The target is a bacterial NAD(P)-binding domain-containing protein.

Target sequence: MKLALIGATGGTGLQIIDQAIDRGHHVVAYCRRPDALTPRPGLTIVGGHLDDRDALAAALSGADAVLCTIGPKAGLAGMFGVTVMQDNLPLITSAMRDAHIDRLILLSAYGVGDTARTASPLARFAYKTLVASAYRDKEISETALAAAGLDVTRVLPVILDDGPLNPHATVRPMSTVRKVSGLPKVSRATVAAAILDAAESGATTGERLLVSAPGTISG

Starting binder sequence: SADHERLIAMIEEALDEKDELEARRAAGLPPPPDLEAEVDTEGWDLPEARRRGERAMRVAERLAR

In silico complex, binder last:
């Protein structure tokens, strides 16, 4: 497949590049800092800003899917008002429309919107104190996304770390989840694999996919 | 518990990020680039971030009992 990647220089983005090329896909990375990526076969690096609509649409042109992994890290971004997704997601969807690309795989987070209702008390505390602003930004931008008329799968990981790919990780539609216990973690490598699996199949259109550690869900 | 330790680690990571931003401001260096997203950190109140992080840590410790 030809995959357009926004967020390529982040931890999840780097994992997507490695895994996508190993699967035989071609990746077009559109990023502000192209020198942060190492050139390799199967990777096209395009430097640019998200507010350059013509450049972004040109970079997306011919892609089978757009993968979007932008977003602030946890921590201080959750304590301060951030609008990263509110500012940038409309730019991405406008460029996708110009390029005639309907397929979007969007990295979100578990705990955003009504998914917090399935969370443990400990996880709810973390969402209300450590990541509240970032999660509100995602919720607002994703609610507005519904009007864009795109073919969207959202991927909602629990707490991210830099561990190895876990082939036994839980990947399930949020509609099948009644409760997620504790405060689980999942690696960026595992989330990258879930994003690529979603891009390779049309089966998850309109879904929100929980990505969590094994044995952490009821439902 | 591992879940409680993970919450404490998240708070510690936020405080470590604050320390890095303070060190960069003191050295006259730009903030580190956000490789996953663009975030303007110039207006962030780092003493307030420390106060919030310390409060969150106290609550996290109570939840562990």

All structures and binding effects described here are computed, not measured.

## Variant 1: A14R, A37G, L63F

With A14R, A37G and L63F, the modelled interface deteriorates. In the starting binder, A14 rests against target G75, A37 grazes target V84 and L63 lies on target F125. The variant has no reliable pose, so crowding by the larger side chains is only a possible explanation.

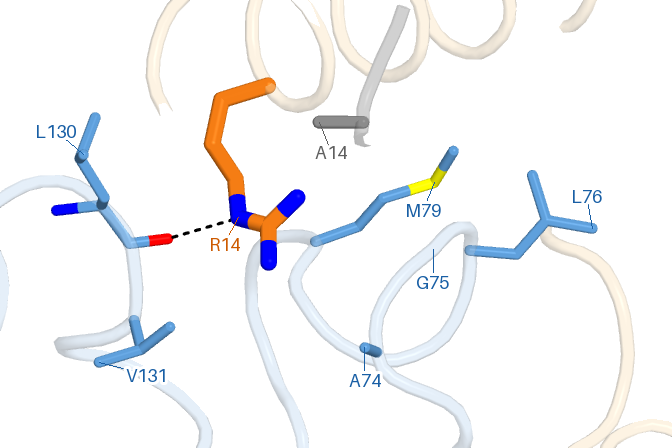
A14R near target A74, G75, L76 and M79, with the old side chain gray, the new one orange and target residues blue. Dashes in these pictures mark polar contacts in a single prediction; a bond that most other predictions lack is treated as absent in the text.

## Variant 2: I11R, E36H, D45M

The modelled interface deteriorates when I11R, E36H and D45M are combined. Beforehand, I11 meets target L130, E36 meets target G10 and D45 brushes target F80. The new contacts are uncertain, though putting a charge beside the target's leucine may be costly.

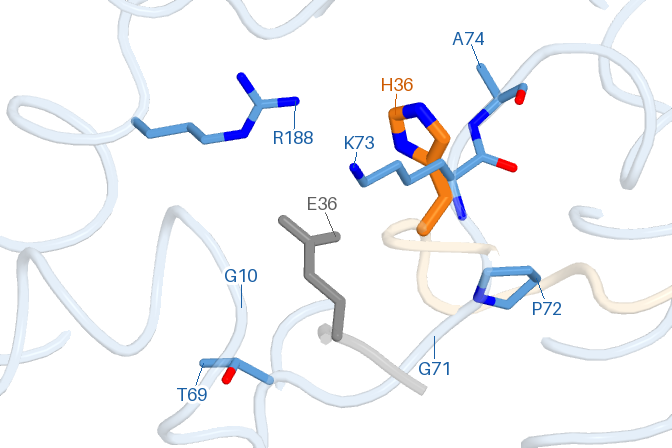
E36H, overlaid on the parent's pose, near target G10, G71, P72 and K73.

## Variant 3: E17A

E17A alone makes the modelled interface deteriorate. From helix 1, E17 lies against target L76 and hydrogen-bonds to its backbone. An alanine side chain cannot form that bond, which may explain why the variant cannot be placed with confidence.

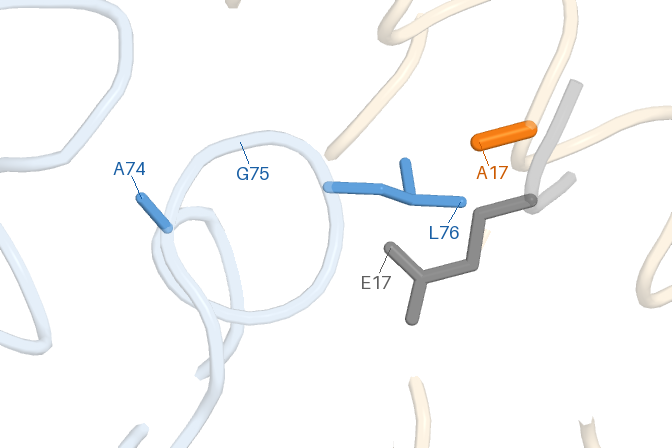
E17A beside target A74, G75 and L76.

## Variant 4: K18T, D34H, W44L

Together, K18T, D34H and W44L improve the modelled interface, and this variant becomes the parent sequence. T18 touches target L76 more lightly than lysine does, and H34 remains marginal near target K73. In the binder's loop, L44 keeps target L76 and F80 but gives up A77, which binder V39 picks up. Helix 2 loses its hold on target T9 and its packing against target R32. These contacts do not readily explain the gain.

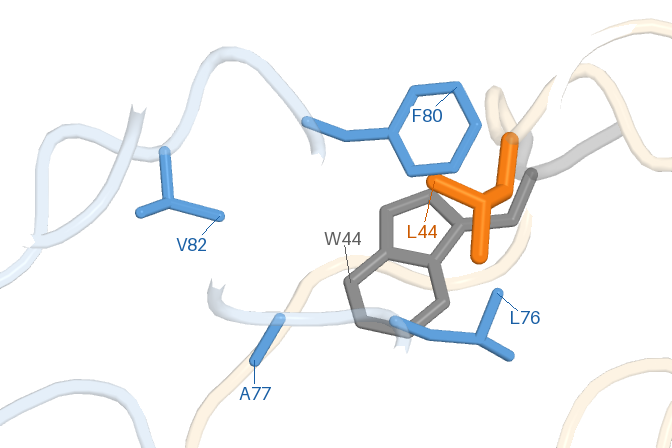
W44L among target L76, A77, F80 and V82.

## Variant 5: D3Y

Under D3Y, the modelled interface deteriorates. Tyrosine still sits against target G182 and L183, but aspartate's hydrogen bond to the L183 backbone is gone. That bond appears more useful than added bulk at the start of helix 1.

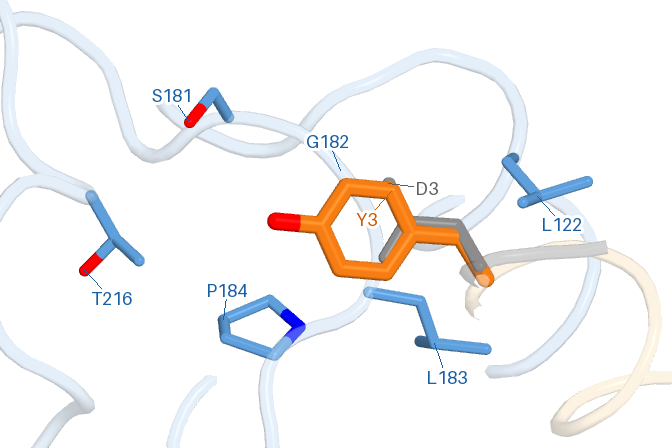
D3Y near target G182, L183 and P184.

## Variant 6: L7F

L7F causes the modelled interface to deteriorate. The ring keeps leucine's contacts with target L122, F125 and A126 and adds L130, while binder H4 loses target L122. The larger side chain may nudge helix 1 out of its preferred fit.

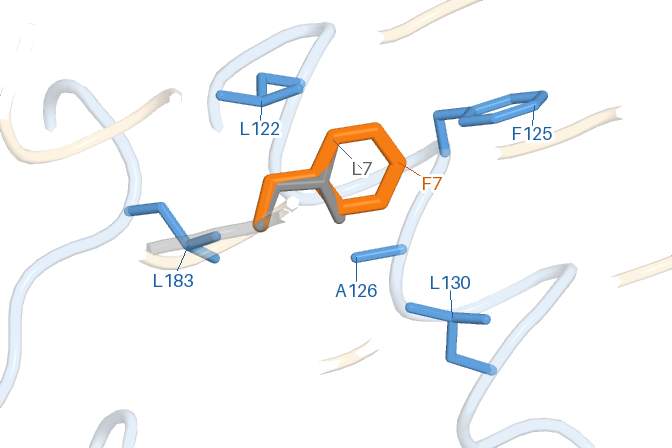
L7F among target L122, F125, A126 and L130.

## Variant 7: L7R

With L7R, the modelled interface deteriorates sharply. Leucine occupies the nonpolar patch of target L122, F125 and A126, whereas the arginine variant finds no dependable pose. The likely cost is burying a charge among hydrophobic side chains.

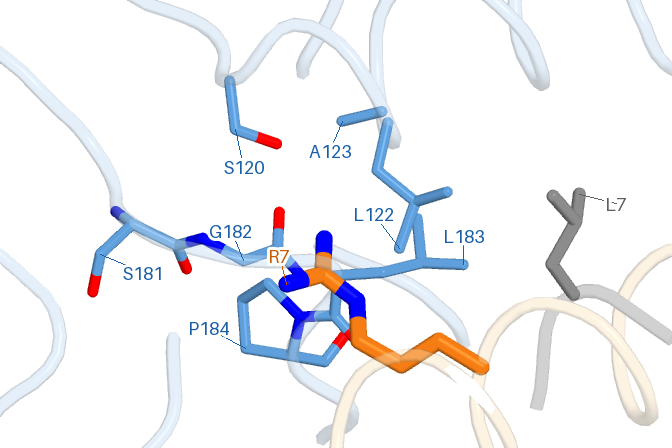
L7R, overlaid on the parent's pose, near target L122, A123 and L183.

## Variant 8: R6M, E17S, A49V

Combining R6M, E17S and A49V makes the modelled interface deteriorate. In the parent sequence, R6 and E17 hydrogen-bond to the target backbone at L183 and L76 respectively, and A49 touches target F80. Methionine cannot replace arginine's bond and serine may be too short, but the variant's placement is uncertain and no single change can be blamed.

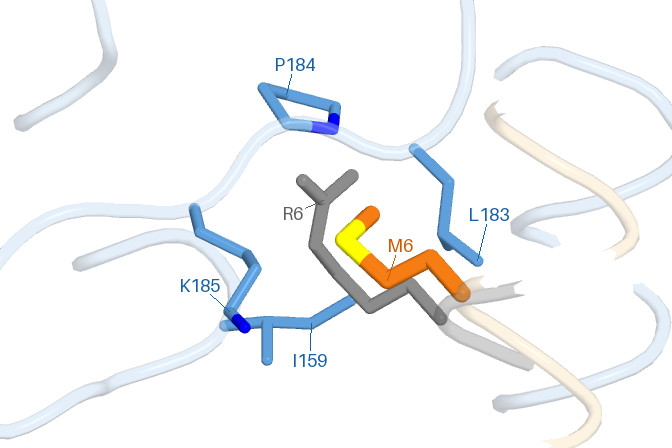
R6M near target I159, L183 and K185.

## Variant 9: H4V, L44W

The modelled interface improves with H4V and L44W, and both enter the parent sequence. V4 only skims target L122, where histidine makes fuller contact. The restored tryptophan spans target L76, A77 and F80, although binder V39 lets go of target A77 and binder R6 of target I159. The broad ring plausibly covers this nonpolar surface better, but its effect is not separated from that of H4V.

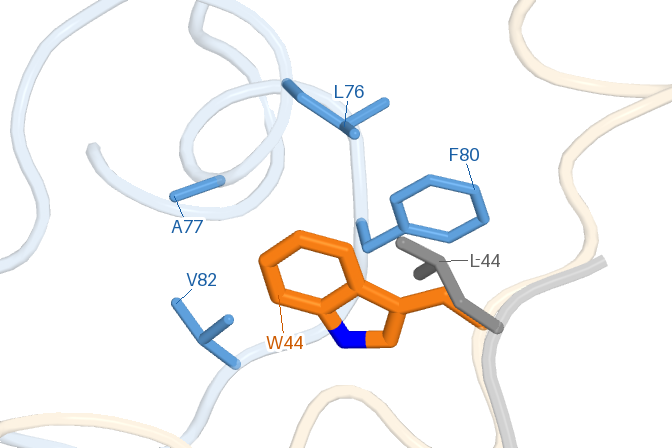
L44W among target L76, A77, F80 and V82.

## Variant 10: G53L

G53L improves the modelled interface greatly and joins the parent sequence. Glycine makes no lasting contact from this point in helix 3, whereas leucine reaches target M79. It probably fills a hydrophobic gap, and may also steady the helix, since leucine favors helical structure much more than glycine does.

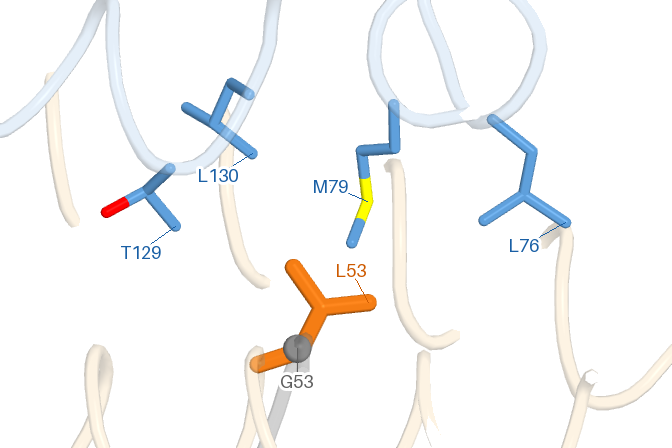
G53L near target L76, M79, T129 and L130.

## Variant 11: R52K, A56G

After R52K and A56G, the modelled interface deteriorates. K52 retains arginine's contact with target M79, adds target T129 and hydrogen-bonds to the backbone of target K128. However, alanine's packing against target F125 and T129 dwindles to a faint touch on F125 with glycine. Losing that methyl group, and perhaps loosening helix 3, may outweigh the new bond.

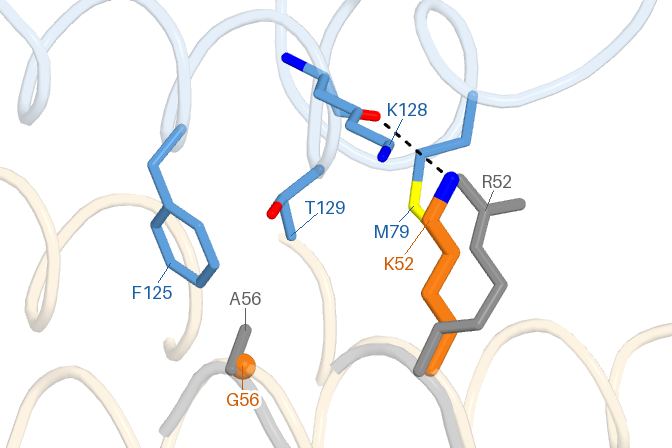
R52K and A56G near target M79, F125, K128 and T129.

## Variant 12: E17A, V39D, R52E

E17A, V39D and R52E bring a deterioration of the modelled interface. A17 still touches target L76 but lacks the backbone hydrogen bond, D39 loses valine's contact with target V82, and E52 scarcely reaches target M79. Each loss could contribute, and E17A is also unfavorable alone in variant 3.

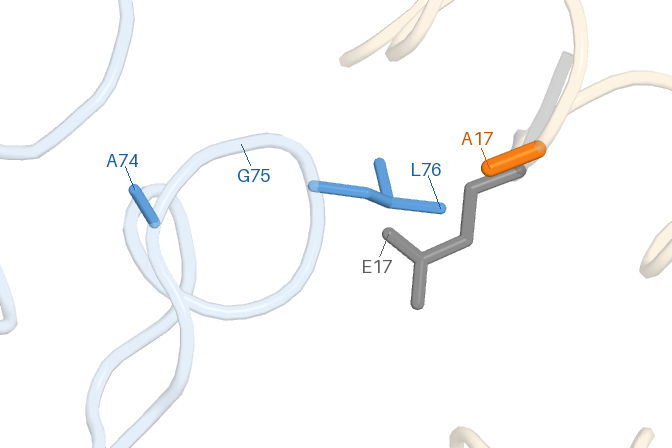
E17A next to target A74, G75 and L76.

## Variant 13: V4W, R6Y, T18I

The variant carrying V4W, R6Y and T18I shows a large deterioration of the modelled interface. W4 and I18 keep the existing contacts with target L122 and L76 respectively. Y6 lies against target I159 and K185, removing a like-charge pairing with that lysine but also the hydrogen bond to the backbone of target L183. Binder D3 slips off target G182 as well, suggesting that this end of helix 1 is less well anchored.

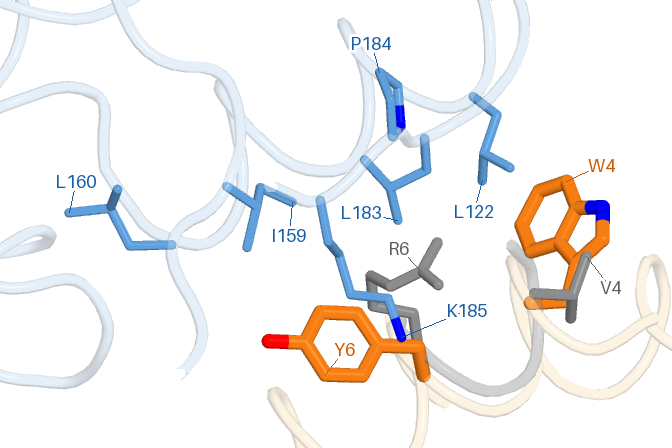
R6Y and V4W near target L122, I159, L183 and K185.

## Variant 14: W44V, A49L, A56V

The modelled interface deteriorates markedly with W44V, A49L and A56V. V44 holds target F80 but no longer covers L76 or A77, and binder E17 loses both its packing and its hydrogen bond at target L76. L49 adds target M79, while V56 keeps target F125 and T129. Extra bulk on helix 3 apparently cannot make up for the losses around the target's L76.

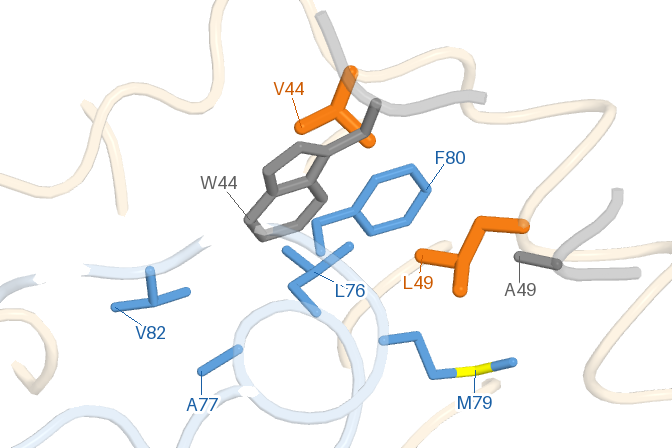
W44V and A49L near target L76, A77, M79 and F80.

## Variant 15: E17L, E38Q, L46S

When E17L, E38Q and L46S are introduced, the modelled interface deteriorates steeply. Unlike the marginal glutamate, Q38 settles against target P72, K73 and A77 and bonds to the K73 backbone. However, L17 lacks the hydrogen bond to target L76, S46 drops leucine's light contacts with target L76 and F80, and binder W44 comes off that phenylalanine. These losses seem to outweigh the gain on helix 2.

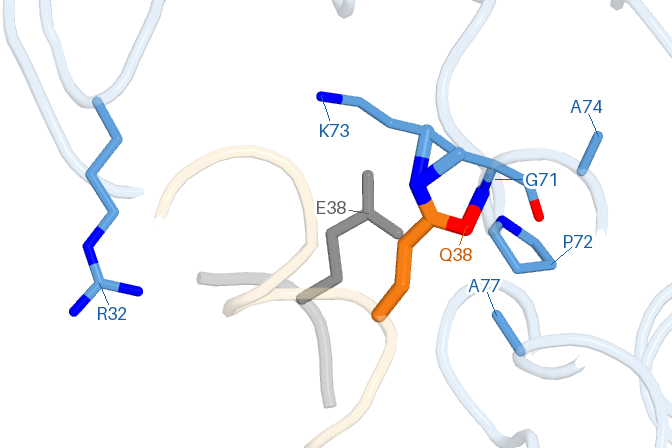
E38Q near target P72, K73 and A77.

## Variant 16: A37E, E38D

A37E and E38D leave the modelled interface essentially unchanged, so the parent sequence stays as it is. Both helix 2 positions go from glancing contacts to salt bridges, E37 with target R33 and D38 with target R32. Such pairs may gain little more than the charges give up in contact with water.

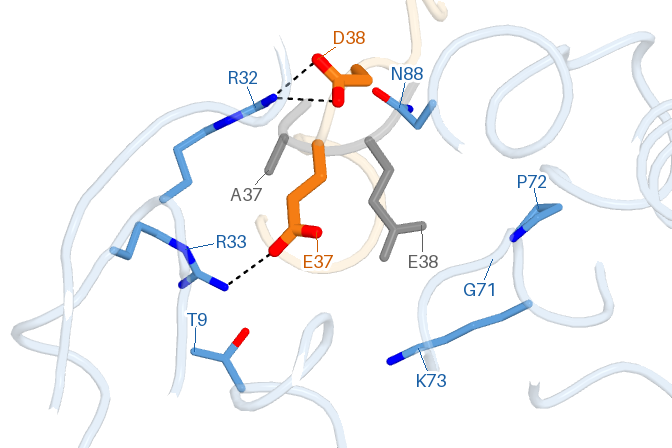
E38D and A37E near target R32 and R33.

## Variant 17: D3R, T18V

With D3R and T18V, the modelled interface deteriorates severely. V18 touches target L76 just as threonine does. R3 turns to target L122, abandoning aspartate's contacts with target G182 and L183 and its backbone hydrogen bond. Given the result for D3Y, position 3 is the likelier cause.

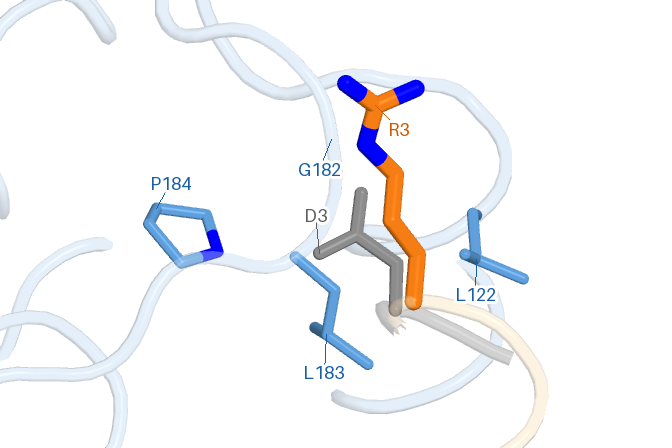
D3R near target L122, G182, L183 and P184.

## The best design and what the target favors

The best design is variant 10, which carries H4V, K18T, D34H and G53L. Its modelled interface is confidently predicted and greatly improved over the start.

Final binder sequence: SADVERLIAMIEEALDETDELEARRAAGLPPPPHLEAEVDTEGWDLPEARRRLERAMRVAERLAR

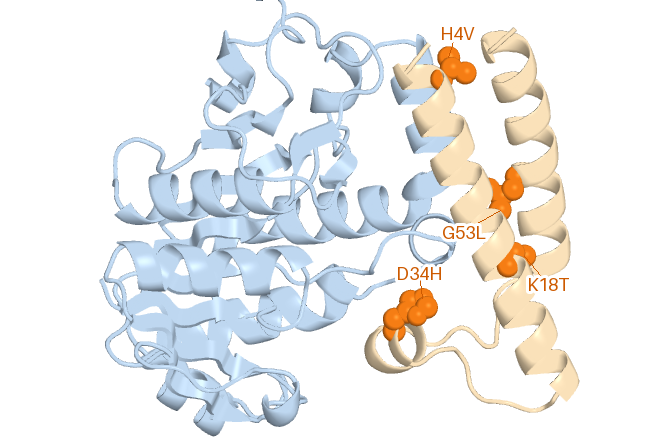
The final complex, with the target pale blue, the binder pale orange and side chains that differ from the start as orange spheres.

The predictions favor well-fitted nonpolar side chains on two target patches. Around target L76, M79 and F80, they favor a binder with a broad aromatic W44, a small A49 and L53, the only change shown to help on its own. Around target F125, A126 and T129, they favor binder L7 and A56. Binder M10 and V59 add nearby packing, though neither is varied.

They also favor polar side chains that reach the target backbone: binder D3 and R6 at target L183, and binder E17 at target L76. The evidence for positions 6, 44, 49 and 56 comes only from combined changes.

The predictions argue against removing those hydrogen bonds, putting arginine or phenylalanine at binder position 7, or using glycine at 53 and probably 56. Added salt bridges to target R32 and R33 bring no evident gain in predicted binding.